# Side-chain substitutions in a minibinder against spore coat protein Z/Y

An exposed β-strand offers hydrogen bonds to almost any backbone that can line up with it, so the chemical problem is to find side chains that fit the surrounding surface without disturbing that alignment. Here the strand belongs to spore coat protein Z/Y from Bacillaceae, and its partner is an 80-residue minibinder. All structures and binding effects are computed rather than measured.

Target sequence: MSSKSHEYSRTCVCDVVHFINDLQDAAVEDSSCPTNCLNPVLGANREKHSHVNTRPFILYTKDGCAFEPFYKNHHFDSCDDFCEKSKFLRVENVEGCCAVVRVLKCVCEHHDGHSRVHFEATDTCITLDLTDFIAIQCLEDTFVNL

Starting binder: QANEEGEAFTIFVPTPDGKGYDPAHLAFAPGVDEELLVRIMANAVENVNPEVLKQPDRVRFKDGHPELQRLLIAELRRRQ

Backbone model:
């Protein structure tokens, strides 16, 4: 029981967010299957020539629900409704398991029977302890106008 | 080999146009019980395509997992 082996890299939420952050910062090129959280090539799950800068993700809390923070809608000035929520996140910074994430607004566009998901950056950034989450879902790499 | 990455799953979800499949890629912390794991998988599948609830039996795990697949389909039917 004292026989030590190598420490294993685990696919915990903290490690995945670190990987995504490094990937977004470094723009590493690699060819592999798209849409994997640990795919080292940002944009590998899209056609070439796409400019992408974001691997959006969803975090799941210990109760199994998606973490869905409130964000400030830029339309607050025109109405008194600022209780909008989104589960879509972009990592902006991470140290250890403490991350700053930006809430993304999901915009769904309809063209000829197709729906396309498009994300807009909000001004809402949240500092999270990633050890409080039990699962992460990675979404298709995309461009977000920051 | 696979357990070096922790507990990760890929679930293929039919696209809204019916022409193919989109994956739900999930990574879980160790020690998540089966009921919670199935609920998160169902949430993730719906996040890929909410219309999956019309045909929940079309979801497929990349690498089998027949018991989990049965439980996931049952959970999706319950949500219908």
């Amino acid at each position: 029981m004292s026989s030590k082996s190598h420490e294993y890299s685990r696919t915990c939420v903290c490690d995945v967010v670190h990987f995504i952050n490094d990937l977004q910062d470094a723009a590493v090129e690699d060819s592999s299957c798209p849409t994997n959280c640990l795919n080292p090539v940002l944009g590998a799950n899209r056609e070439k020539h796409s400019h992408v800068n974001t691997r959006p993700f969803i975090l799941y809390t210990k109760d199994g629900c998606a973490f869905e923070p409130f964000y400030k809608n830029h339309h607050f000035d025109s109405c008194d409704d600022f209780c909008e929520k989104s589960k879509f996140l972009r990592v902006e910074n991470v140290e250890g398991c403490c991350a700053v994430v930006r809430v993304l607004k999901c915009v769904c566009e309809h063209h000829d029977g197709h729906s396309r998901v498009h994300f807009e950056a909000t001004d809402t950034c949240i500092t999270l302890d990633l050890t409080d989450f039990i699962a992460i879902q990675c979404l298709e790499d995309t461009f977000v106008n920051l | 080999q696979a357990n070096e990455e922790g507990e990760a799953f890929t679930i293929f979800v039919p696209t809204p146009d019916g022409k193919g499949y989109d994956p739900a890629h999930l990574a879980f912390a160790p020690g998540v019980d089966e009921e919670l794991l199935v609920r998160i998988m169902a949430n993730a599948v719906e996040n890929v395509n909410p219309e999956v609830l019309k045909q929940p039996d079309r979801v497929r795990f990349k690498d089998g997992h027949p018991e989990l697949q049965r439980l996931l389909i049952a959970e999706l039917r319950r949500r219908q």

Binder residues H25, A27 and A29, in and just beyond the second strand, pair through their backbones with target C138, I136 and I134. The binder's first helix lies alongside, against target Y60, G64 and Q137. Each step modifies the best design so far and is compared with it.

## Step 1: A24→S, L26→F and A44→L

Binder L26, on the second strand, and A44, on the helix, both rest against target Q137, which A24 only grazes. The variant is predicted to be a far weaker binder and is set aside. It has no reliable bound arrangement. Two enlarged side chains may crowd Q137, although their effects cannot be separated.

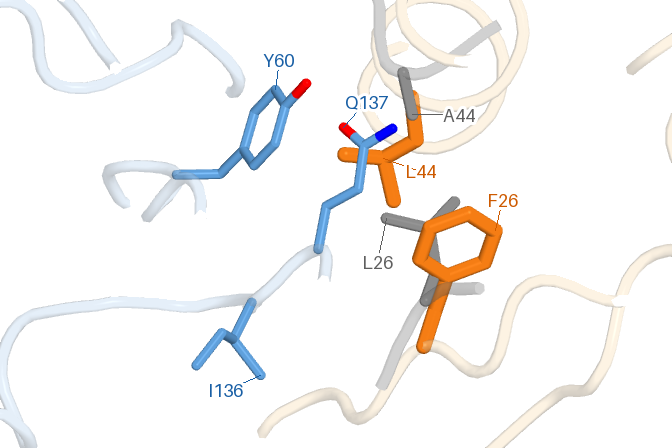
A44→L and L26→F near target Y60, I136 and Q137, with old side chains gray, new ones orange and target residues blue. The close-ups each come from a single predicted structure, whose polar contacts are dashed; the discussion ignores those that don't recur across predictions.

## Step 2: F12→E and H25→N

Binder F12, on the first strand, has no lasting target contact. H25, besides pairing with target C138, touches T35 and N36 and hydrogen-bonds to the T35 backbone. Together the substitutions give a stronger predicted binder, and both are carried forward. N25 keeps only the strand pairing, and binder R39 loses its hydrogen bond to the backbone of target D63. These contacts do not explain the gain.

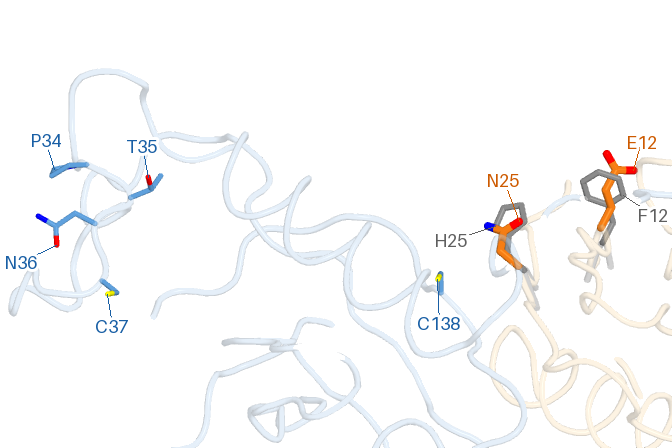
H25→N and F12→E, with target T35, N36 and C138.

## Step 3: L36→M and A44→V

On the binder helix, L36 leans on target I134, while A44 touches Q137 and hydrogen-bonds to it through the backbone. Modelling indicates a greatly weakened interface, and neither substitution is kept. No dependable complex emerges. Branched valine may fit poorly where alanine sat, but methionine could also contribute.

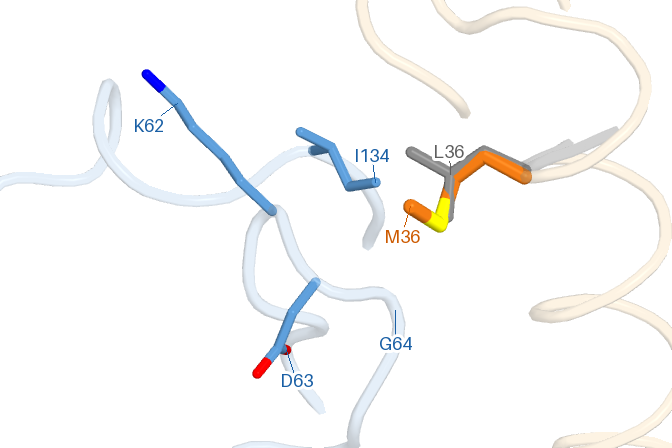
L36→M beside target K62, D63, G64 and I134.

## Step 4: E5→Y

Binder E5, in a loop, hydrogen-bonds through its backbone to target T11. The variant is predicted to bind neither more nor less strongly, so E5 stays. Tyrosine loses that bond and only brushes target C12, while binder R39 regains its bond to target D63.

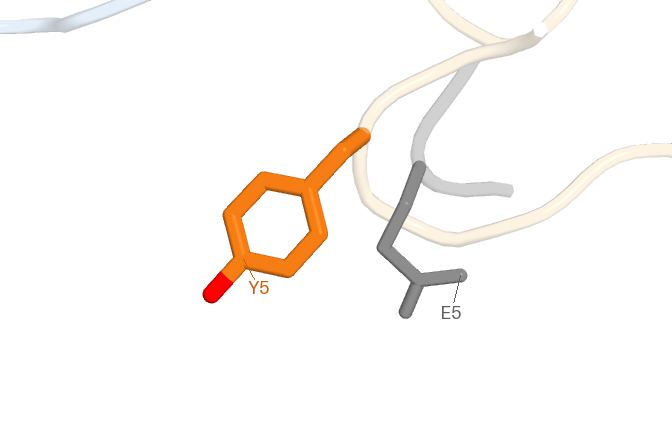
E5→Y, with the old binder laid onto the new pose and no target residue close enough to draw.

## Step 5: E5→M

Methionine removes the charge from the same loop residue next to target T11. The result is expected to be an equally effective binder and is not adopted. M5 makes no persistent contact and the binder's R39 bond returns, suggesting that the T11 bond is dispensable.

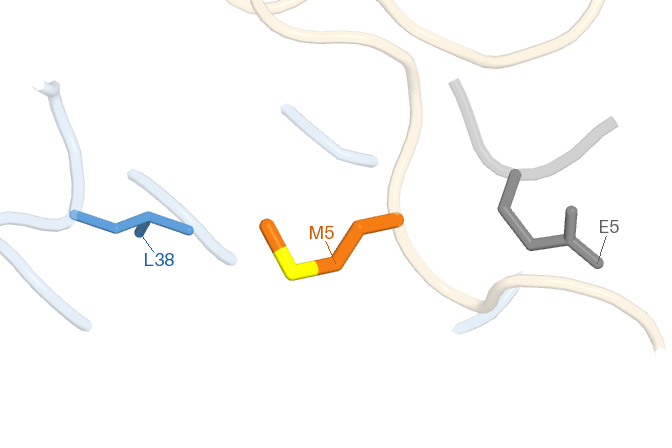
E5→M near target L38, with the old binder laid onto the new pose.

## Step 6: E5→R

Arginine reverses the charge of the binder residue bonded to target T11. The model leaves binding strength essentially intact, and E5 is retained. R5 finds no steady partner, so this position probably contributes little.

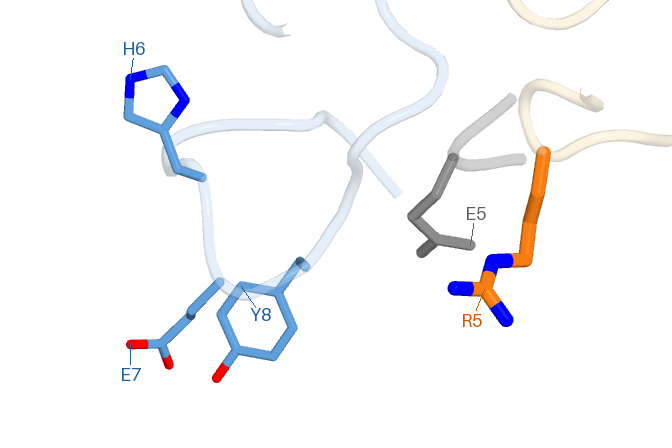
E5→R near target H6, E7 and Y8.

## Step 7: G6→A and L26→F

Binder G6, in the same loop, lightly touches target T11, and L26 lies against Q137. Predicted binding is far weaker, and the variant is dropped. It cannot be placed on the target with confidence. The recurrence of F26 suggests that an aromatic ring fits badly here, though losing glycine's flexibility may also matter.

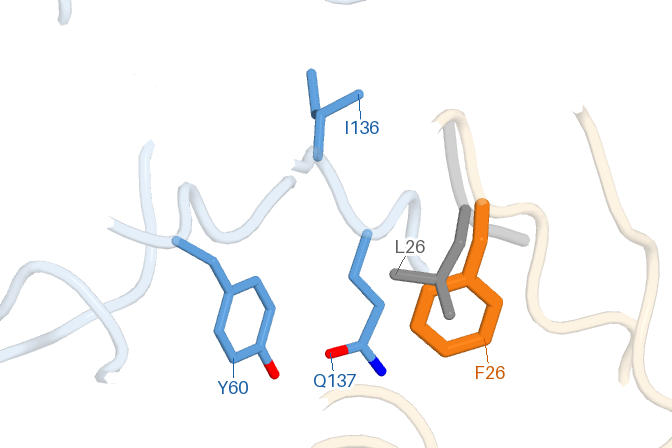
L26→F near target Y60, I136 and Q137.

## Step 8: L26→R, A29→I and A44→Y

Binder L26 and A44 meet target Q137, while A29 pairs with and rests on I134. The combination gives a far weaker computed binder and is not kept. No credible complex forms in the model. All three side chains grow, so crowding along the paired strands is plausible, but none can be singled out.

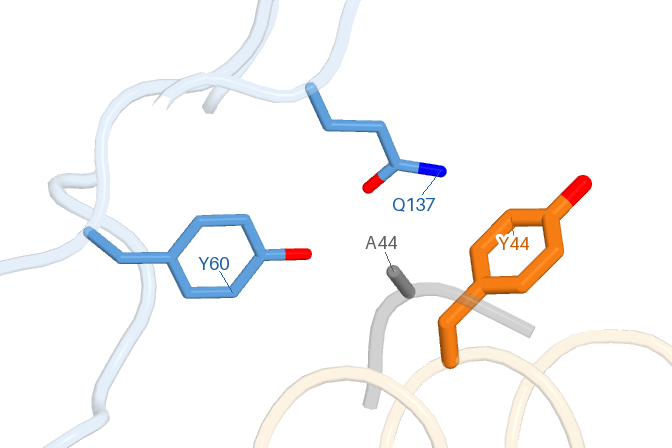
A44→Y near target Y60 and Q137, with the variant laid onto the earlier design's pose.

## Step 9: E5→L, A44→L and D63→I

Binder E5 bonds to target T11 and A44 to Q137, whereas the binder's own D63, in a loop, has no stable target contact. Modelling shows a severely weakened interface, and the substitutions are discarded. The bound position is again uncertain. Since position 5 tolerates varied replacements, A44→L is the likeliest cause, perhaps by holding the helix away from Q137.

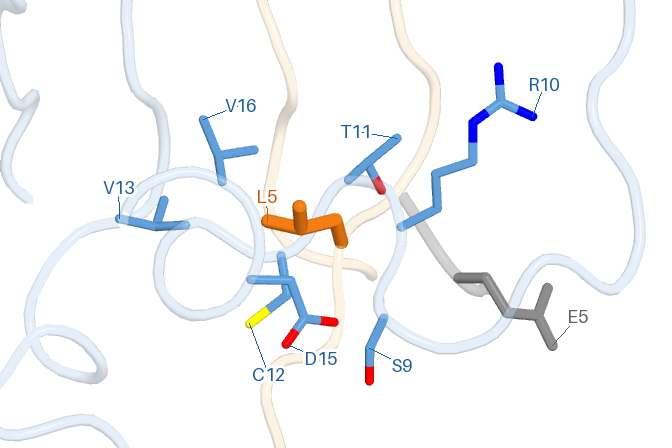
E5→L near target R10, T11 and C12, with the variant laid onto the earlier design's pose.

## Step 10: E7→T

Binder E7, on the first strand, has no regular partner on the target. The variant is predicted to be neither stronger nor weaker, and E7 remains. Threonine generally suits strands, but it makes no lasting contact either. The binder's R39 bond reappears without evident benefit.

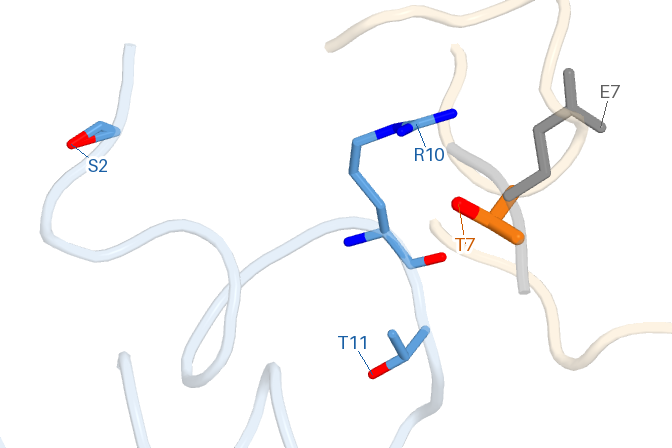
E7→T with target S2, R10 and T11.

## Step 11: A24→N, A27→D and L36→S

Binder A24 grazes target Q137, A27 pairs with I136, and L36 covers I134. These substitutions yield a weaker predicted binder and are left behind. The binder shifts, with N24 hydrogen-bonding to target Q137, D27 meeting V16 and C37, and the R39 bond restored. However, S36 loses target I134, binder I40 loses A135, and binder N47 loses I58. Reduced packing and a carboxylate against nonpolar groups may together outweigh the added hydrogen bonds.

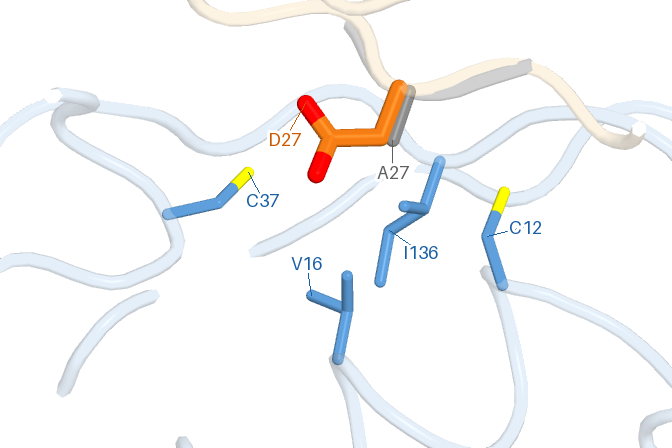
A27→D near target V16, C37 and I136, with the old binder laid onto the new pose.

## Step 12: V32→N

Binder V32, in the loop before the helix, sits against target I134. The model indicates a weakened interface, so valine stays. Asparagine still touches I134 and the binder's R39 bond returns, which points to polarity as the problem: an amide gives up water to meet a side chain that cannot hydrogen-bond.

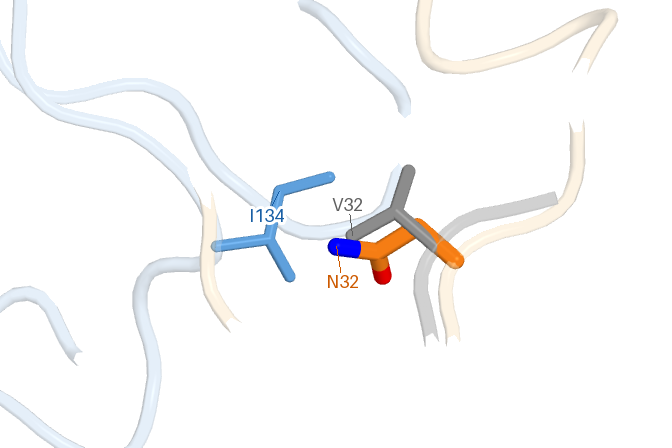
V32→N beside target I134, with the old binder laid onto the new pose.

## Step 13: I40→V

Binder I40, in the helix, contacts target Y60, G64, I134 and A135. The variant is predicted to be the stronger binder and becomes the best design so far. Valine, one carbon smaller, keeps only Y60 and G64, and the binder's R39 bond returns. That bond also appears in unimproved variants, so a more comfortable seating of the helix seems the better explanation.

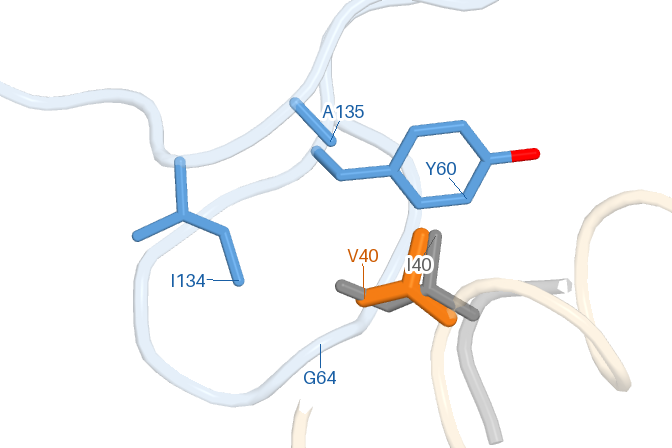
I40→V among target Y60, G64, I134 and A135.

## Step 14: N25→L, L36→T and L37→M

Binder N25 now both pairs with and touches target C138, L36 meets target D63 and I134, and L37 has no steady target contact. The combination is a stronger binder in the prediction, and all three substitutions are carried forward. L25 retains both C138 contacts, T36 only skims target K62, G64 and I134, and M37 stays off the interface. Binder R39 gains contact with target G64, and N47 a hydrogen bond to Q137. Leucine may suit the nonpolar cysteine, and smaller threonine may let the helix settle, but neither effect is isolated.

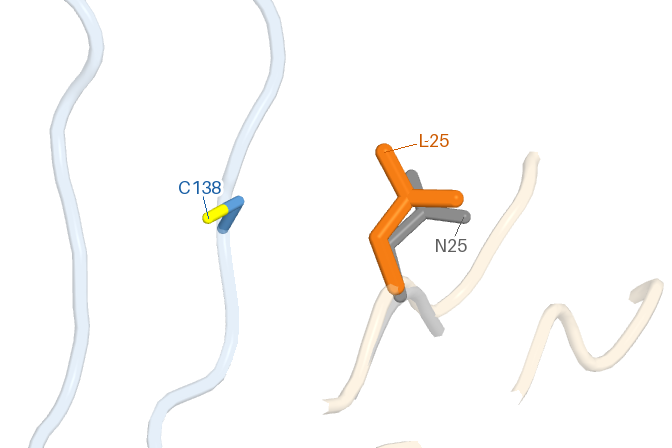
N25→L beside target C138.

## Step 15: L26→R

Binder L26, lying against target Q137, is now replaced alone. Modelling indicates a drastically weakened interface, and leucine is kept. No trustworthy bound structure results. Taken with the phenylalanine variants, this suggests a space suited to leucine's size and shape, where buried charge would add a further cost.

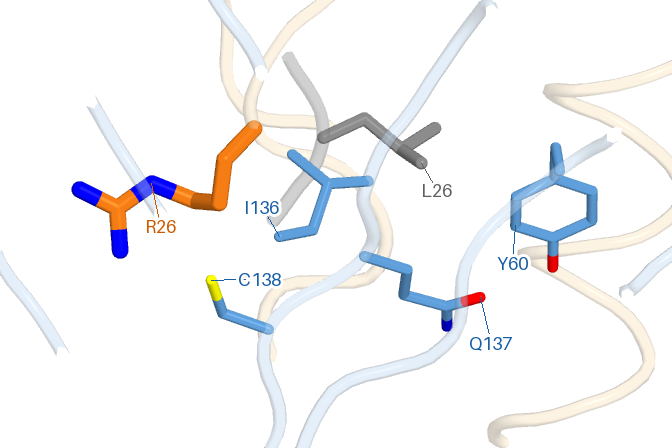
L26→R near target Y60, I136, Q137 and C138.

## Step 16: A29→Y and R39→F

Binder A29 pairs with target I134, while R39 bonds to the target D63 backbone and touches G64. The variant is computed to be the weaker binder and is not retained. Y29 keeps the pairing, adds target S9, C12, V13 and F133, and hydrogen-bonds to the L130 backbone. F39 touches target G64 and C65 but loses arginine's bond. The rings may introduce strain, or the target loop may prefer a polar neighbor; either way, added contacts do not ensure improvement.

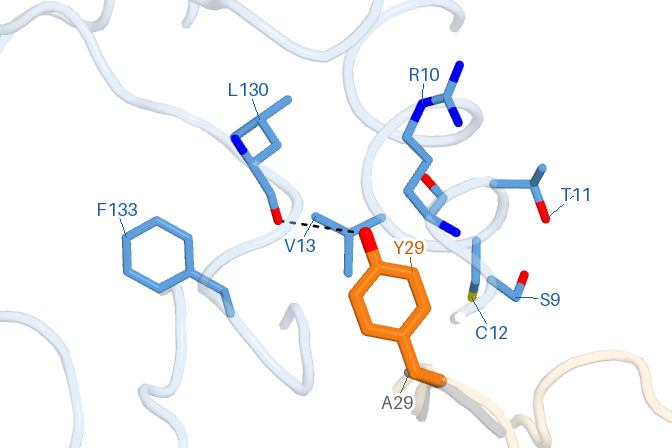
A29→Y near target C12, V13, L130 and F133, with the old binder laid onto the new pose.

## Step 17: N47→Y

Binder N47, on the helix, touches target I58 and hydrogen-bonds to Y60, K87 and Q137. Tyrosine gives an equally effective predicted binder, so asparagine remains. The ring lies against target I58, K87, F88 and L139, apparently replacing hydrogen bonds with packing of similar value.

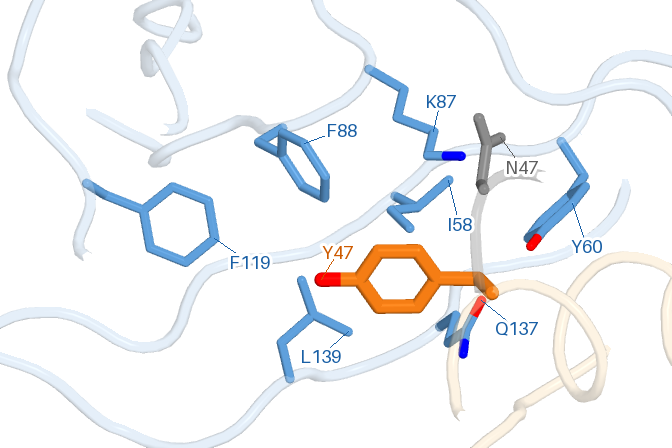
N47→Y among target I58, Y60, K87, F88 and L139.

## The resulting design

The best design overall carries F12→E, H25→L, L36→T, L37→M and I40→V. It is predicted to bind far more strongly than the starting binder, with a confidently modelled interface.

Final sequence: QANEEGEAFTIEVPTPDGKGYDPALLAFAPGVDEETMVRVMANAVENVNPEVLKQPDRVRFKDGHPELQRLLIAELRRRQ

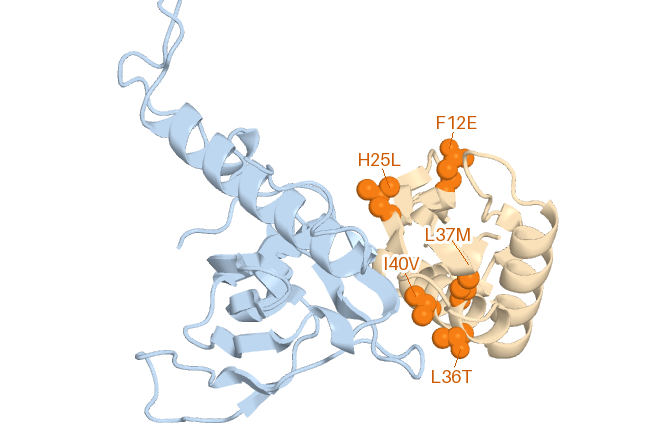
The final complex, with the target pale blue, the binder pale orange and side chains that differ from the start as orange spheres.

## What the target asks of a binder

The predictions favor backbone pairing of binder positions 25, 27 and 29 with target C138, I136 and I134, supported by nonpolar side chains: L26 and A44 against target Q137, V32 against I134, and valine rather than isoleucine at 40 against Y60 and G64. Binder L25 and T36 are favored only as part of a combination. Position 47 accepts either a hydrogen-bonding amide or a tyrosine ring, and positions 5 and 7 matter little. Binder F28 on target A135 and N43 bonded to G64 persist but are untested.

The predictions disfavor arginine at binder position 26 and asparagine at 32. With less certainty, because these substitutions come in groups, they also disfavor phenylalanine at 26, residues larger than alanine at 44, polar replacements at 24, 27 and 36 together, and paired aromatic rings at 29 and 39.